# Side-chain substitutions in a nanobody against a cation transport ATPase

The surface this nanobody covers is formed by two helical stretches and their adjoining loops, with small nonpolar side chains flanked by charged ones. It belongs to a cation transport ATPase from Eubacteriales, and the sequence used may be a single domain.

Target: MYQTTVNIEGMACGMCESHINDAIRRAFPAAKKVSSSRRKKTSVFYTEEPVDPSDIQAVIEASGYHYLSSETACCEKKKGLFRRS

Starting nanobody: DVQLVESGGGLVNPGGSLRLSCAASGRTSSIFAIGWFRQAPGKEREFVVAIRRDEILGDAVSLEGRFTISRDNAKNTVYLQINSLRPEDTAVYYCASGIPYGGSSAWRESEVHYWGQGTLVTVSS

Here is the predicted structure of the unmutated complex.
Amino acid sequence: MYQTTVNIEGMACGMCESHINDAIRRAFPAAKKVSSSRRKKTSVFYTEEPVDPSDIQAVIEASGYHYLSSETACCEKKKGLFRRS
Amino acid sequence: DVQLVESGGGLVNPGGSLRLSCAASGRTSSIFAIGWFRQAPGKEREFVVAIRRDEILGDAVSLEGRFTISRDNAKNTVYLQINSLRPEDTAVYYCASGIPYGGSSAWRESEVHYWGQGTLVTVSS
Repeated sequence: MYQTTVNIEGMACGMCESHINDAIRRAFPAAKKVSSSRRKKTSVFYTEEPVDPSDIQAVIEASGYHYLSSETACCEKKKGLFRRS
Repeated sequence: DVQLVESGGGLVNPGGSLRLSCAASGRTSSIFAIGWFRQAPGKEREFVVAIRRDEILGDAVSLEGRFTISRDNAKNTVYLQINSLRPEDTAVYYCASGIPYGGSSAWRESEVHYWGQGTLVTVSS
């Protein structure tokens, strides 16, 4: 399971969090535990496979917000195995 | 902002083929999905097919395989090849960009962020 954190600018209102959550769920139907926080300026979601950052950027920007960056972290027991050297 | 420019519409005989093009420009980093809707006379505008990156969205089976979408990533251009045309395919075809519901063959108009001007396809009898 991979956790993705997306850094976003432009969430000015309380409905922006729900709007972004809906966009992420529509675009990435395998995404779980989708949440957005305008205070933290982030969205967080979980997938079985990593999502291409350019797709994330496209979804955020198509929704009317500004994509800054994203970080994806592997689940604890898989990360060490894939990055031994 | 994204601009969508369609081309390739026209008059065609039944059983014929057309290739429609949609060139996207502007803030293309905001393009997640791009695809086609159509509106026949007296009918609601309906979703045809879309593509995101290299994945086809929508249900090509419902069109009996007659509509093929492809993409040229280098040109930000999407093509709709329409084969075995029938009079009921007569419609204005619109290029659209937005975020369709994932995995669904149903992309609602409310989820379209940018529209082209439309190109008319007429299938004569």

Numbering runs sequentially along each chain, without an antibody scheme. All structures and binding changes are computed, not measured, and reflect how a model judges each variant's interface.

Target A27, F28, A58, V59 and A62 form the nonpolar patch, bordered by basic R26 and acidic D52, D55 and E61. Every substitution is made in the binder and compared with the current lead, initially the starting nanobody.

## 1. S29M and I31M

In CDR1, S29 grazes target Q57, A58 and E61, while I31 brushes A58. With methionine at both positions, predicted affinity is lower. The model cannot place this variant reliably, so contacts offer no explanation.

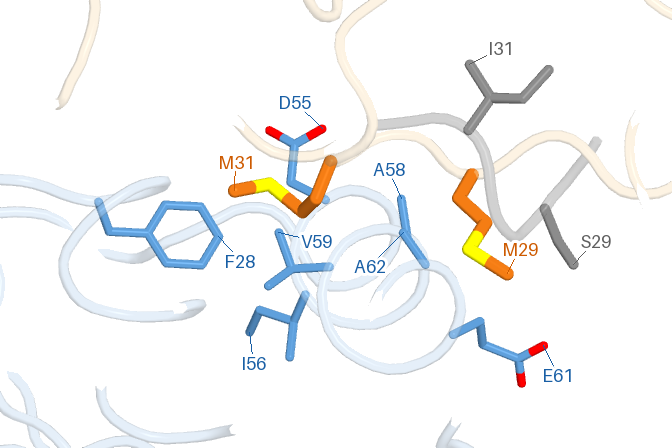
S29M and I31M overlaid on the earlier pose near target A58 and E61, with old side chains gray, new ones orange and target residues blue. Only one of the repeated predictions is pictured each time, with dashes for its possible hydrogen bonds; the text follows the consensus of the predictions, so the two can differ.

## 2. S30M, F32M and Y101F

Binder S30 rests against target E61, F32 against A27, F28, D55, A58 and V59, and Y101 against R26. The variant is predicted to bind more weakly, and its pose is uncertain. Losing the broad ring of F32 may matter, but the substitutions cannot be separated.

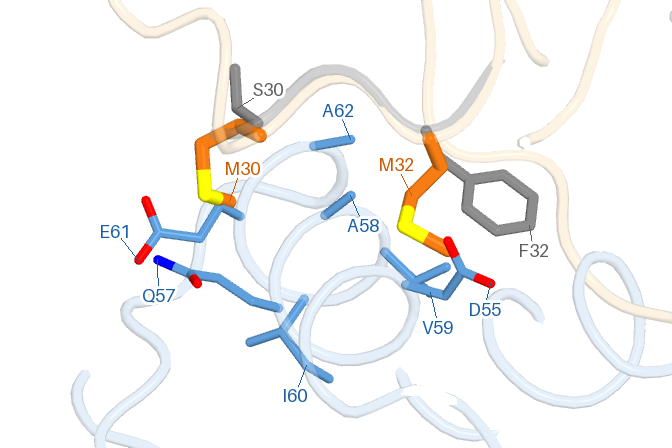
F32M and S30M overlaid on the earlier pose near target A58, V59 and E61.

## 3. R53N, I99V and Y101F

R53 in CDR2 forms salt bridges with target D52 and D55. In CDR3, I99 contacts target A27, V59 and A62, and Y101 lies against R26. Predicted affinity falls, and no dependable pose emerges. The lost charge, the shorter aliphatic side chain or the missing hydroxyl could each contribute.

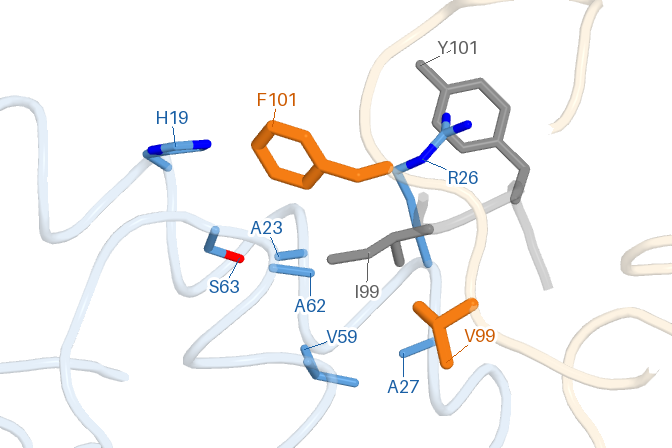
I99V and Y101F near target R26, A27 and V59.

## 4. S29Y

Tyrosine replaces the serine that skims target Q57, A58 and E61. Binding is predicted to be weaker. The geometry is unresolved, though a bulky ring may fit poorly beside this helix.

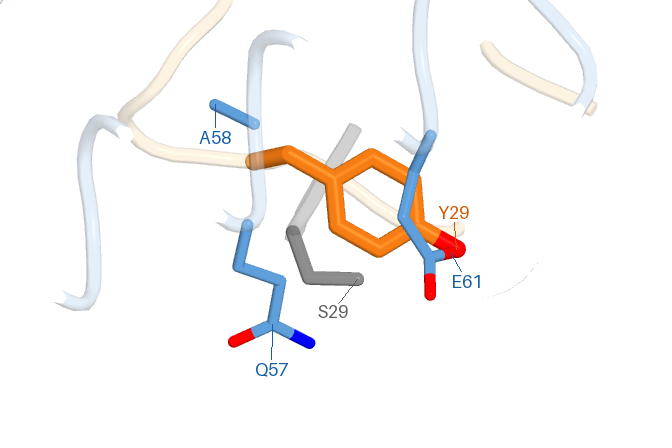
S29Y overlaid on the earlier pose beside target Q57, A58 and E61.

## 5. F32L

Binder F32 spans both helices, from target A27 to V59. With leucine there, predicted affinity is lower. No trustworthy pose is available, but a smaller, branched side chain probably covers the patch less well than a flat ring.

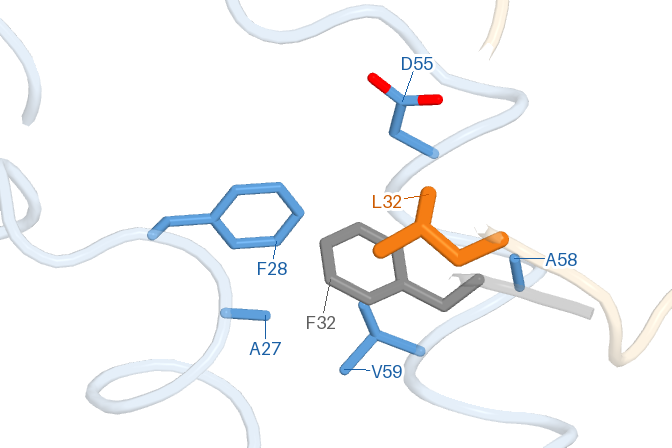
F32L among target A27, F28, D55, A58 and V59.

## 6. S29Q and E111D

S29 lies lightly against the target helix, and E111 in CDR3 has no persistent contact. This variant is predicted to bind more tightly and becomes the current lead. Q29 packs against target Q57, D111 just reaches R26, and binder R52 gains a salt bridge to D55. Glutamine's reach and an acid near the target's arginine are both plausible contributors.

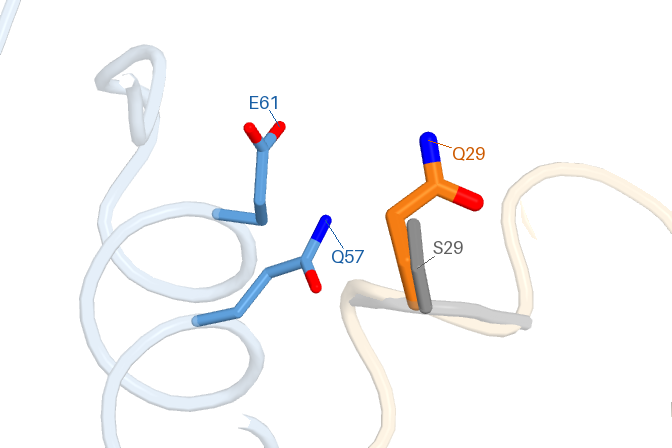
S29Q beside target Q57 and E61.

## 7. R27Y and R53N

Binder R27 pairs with target E61, and R53 with D52 and D55. Predicted affinity is far lower, and the variant has no reliable placement. Removing both positive charges probably leaves the acidic border without key partners.

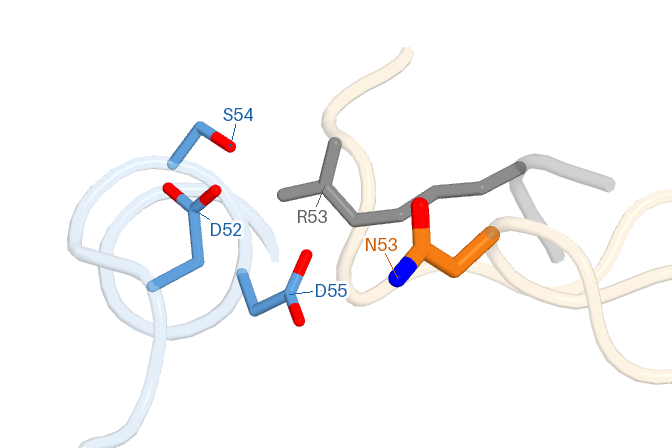
R53N overlaid on the earlier pose near target D52, S54 and D55.

## 8. F32L

Leucine is now tried in the current lead, where F32 still covers the nonpolar patch. The variant is again predicted to bind more weakly, with an uncertain pose. Agreement across two backgrounds supports a preference for the ring.

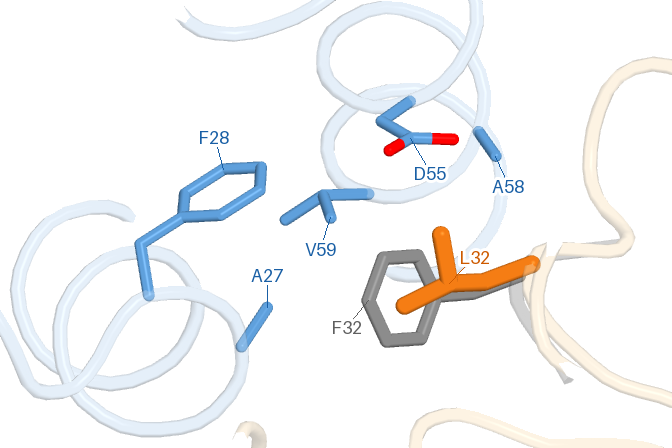
F32L facing target A27, F28, A58 and V59.

## 9. R53Q, I99L and Y101F

R53 engages target D52, S54 and D55, I99 contacts R26, A27 and V59, and Y101 leans on R26. Predicted affinity drops, and the complex is poorly defined. Glutamine cannot form salt bridges and leucine branches differently from isoleucine, but no single cause can be assigned.

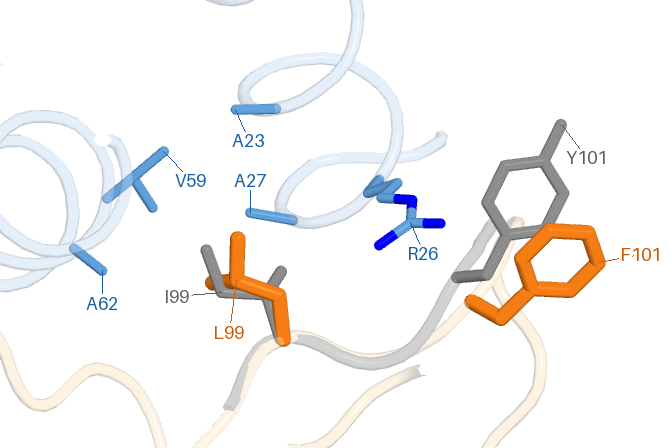
I99L and Y101F near target R26, A27 and V59.

## 10. G103F

G103 in CDR3 makes glancing contact with target R26 and P29. The phenylalanine variant is predicted to bind more weakly and cannot be positioned with confidence. The loop may need glycine's flexibility or lack room for a ring.

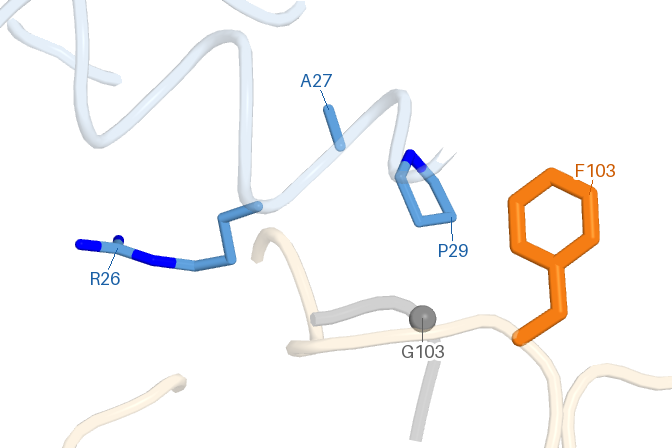
G103F overlaid on the earlier pose near target R26, A27 and P29.

## 11. S30A

Binder S30 sits against target E61. With alanine, predicted affinity is higher, and this variant becomes the current lead. A30 keeps that contact, while Q29 gains a backbone-to-backbone hydrogen bond with target A58. Removing the hydroxyl may let CDR1 settle more snugly against the helix.

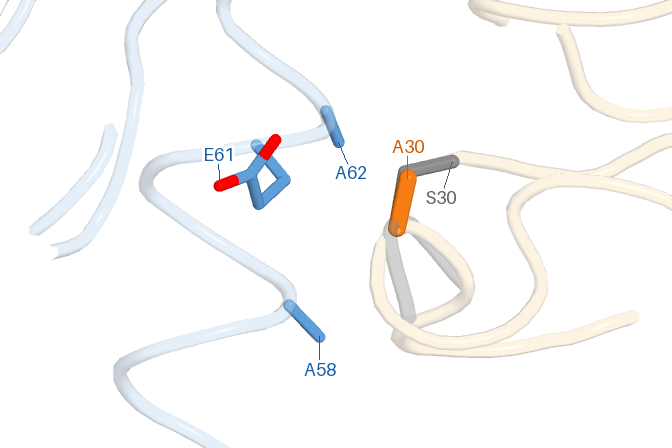
S30A beside target A58, E61 and A62.

## 12. Q29G and A30T

Q29 contacts target Q57 and E61 and bonds to the A58 backbone, while A30 touches E61. The variant is predicted to bind far more weakly, with no credible pose. Glycine may loosen the loop, or branched threonine may crowd the helix.

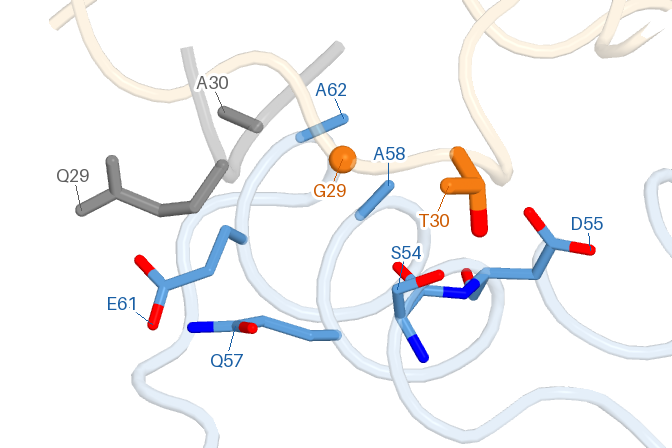
Q29G and A30T overlaid on the earlier pose near target Q57, A58 and E61.

## 13. Q29S, E55R and H113N

Q29 lies along the target helix, binder E55 has no lasting contact, and H113 touches target A62. Predicted affinity is essentially unchanged, so the current lead stays. S29 still meets Q57, N113 still meets A62, and R55 finds no steady partner. Glutamine at 29 thus seems dispensable here, unless the other substitutions compensate.

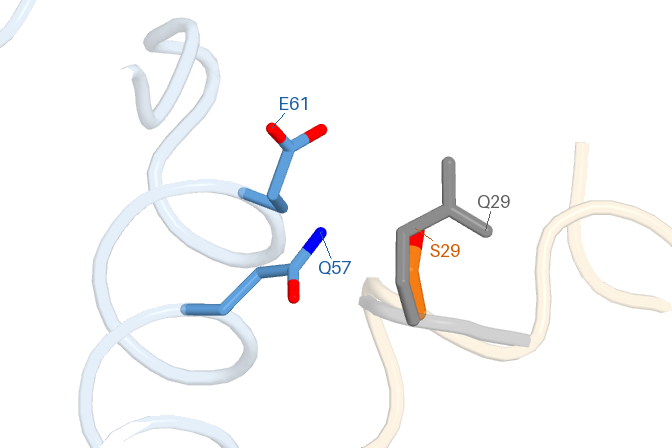
Q29S near target Q57 and E61.

## 14. R53K, W107F and H113N

R53 bridges target D52 and D55 and hydrogen-bonds to S54, W107 makes no regular contact, and H113 rests on A62. The variant is predicted to bind more tightly and becomes the current lead.

K53 retains the salt bridges, F107 stays unengaged, and N113 only brushes A62. Binder I99 gains a backbone hydrogen bond to target R26 and packing against A62. Against these gains, Q29 loses its backbone bond and binder R108 approaches the like-charged R26. Better seating of CDR3 may explain the result, though no substitution can be credited alone.

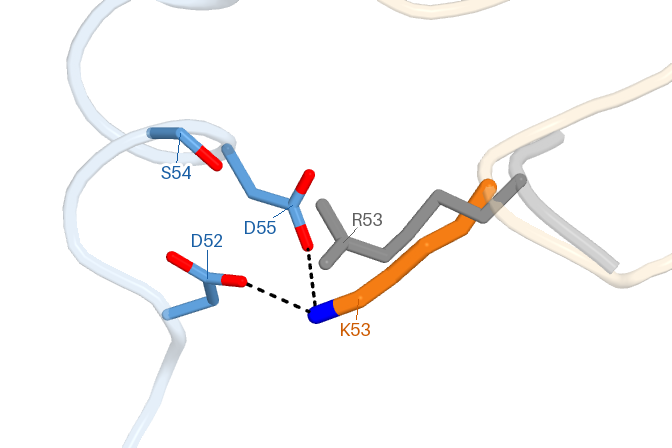
R53K near target D52, S54 and D55.

## 15. A106R

A106 in CDR3 has no stable contact with the target. Arginine leaves predicted affinity about the same and is not carried forward. It too finds no partner, which probably explains the indifference.

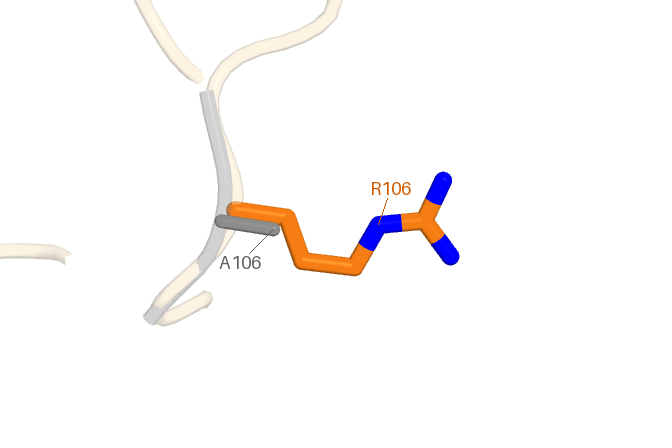
A106R, with no target residue close enough to be drawn.

## 16. R52Q and E55R

In the current lead, neither binder R52 nor E55 touches the target consistently. The variant is predicted to bind about as tightly, and the lead is retained. Neither replacement engages the target, suggesting that charge at these CDR2 positions now matters little.

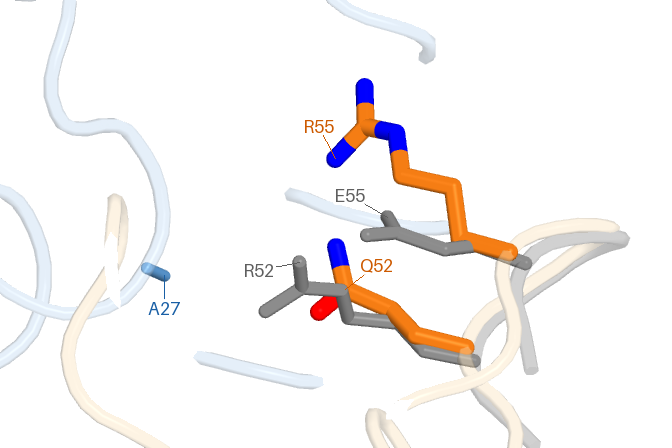
R52Q and E55R with target A27.

## What the target wants from a binder

The best design is variant 14, carrying S29Q, S30A, R53K, W107F, E111D and H113N. It is predicted to bind far more tightly than the starting nanobody, and its interface is modelled with moderate confidence.

Final nanobody: DVQLVESGGGLVNPGGSLRLSCAASGRTQAIFAIGWFRQAPGKEREFVVAIRKDEILGDAVSLEGRFTISRDNAKNTVYLQINSLRPEDTAVYYCASGIPYGGSSAFRESDVNYWGQGTLVTVSS

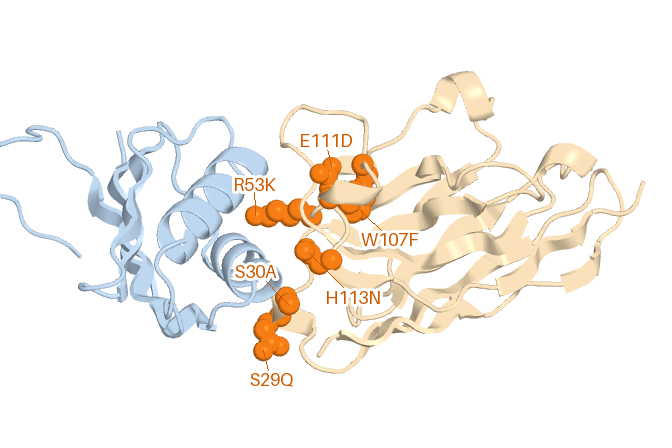
The final complex, with the target pale blue, the binder pale orange and side chains differing from the start as orange spheres.

The predictions favor a nonpolar center with complementary charges around it. Binder F32 and I99 cover target A27, V59 and their neighbors, and the ring at 32 is the best-supported preference. Positive side chains at binder 27 and 53 meet target E61 and the D52/D55 pair, with lysine serving well at 53. On the other side, target R26 hydrogen-bonds to the backbone of binder I99 and G102, packs against Y101 and forms a salt bridge with D111. Along the helix bearing E61, the predictions favor alanine at binder 30 and accept glutamine or serine at 29.

The substitutions most clearly to avoid are leucine at binder 32, tyrosine at 29 and phenylalanine at 103, each of which lowers predicted affinity alone. Neutralizing 27 or 53, enlarging 30 beyond serine, or altering I99 or Y101 also looks unfavorable, although that evidence comes only from combined substitutions.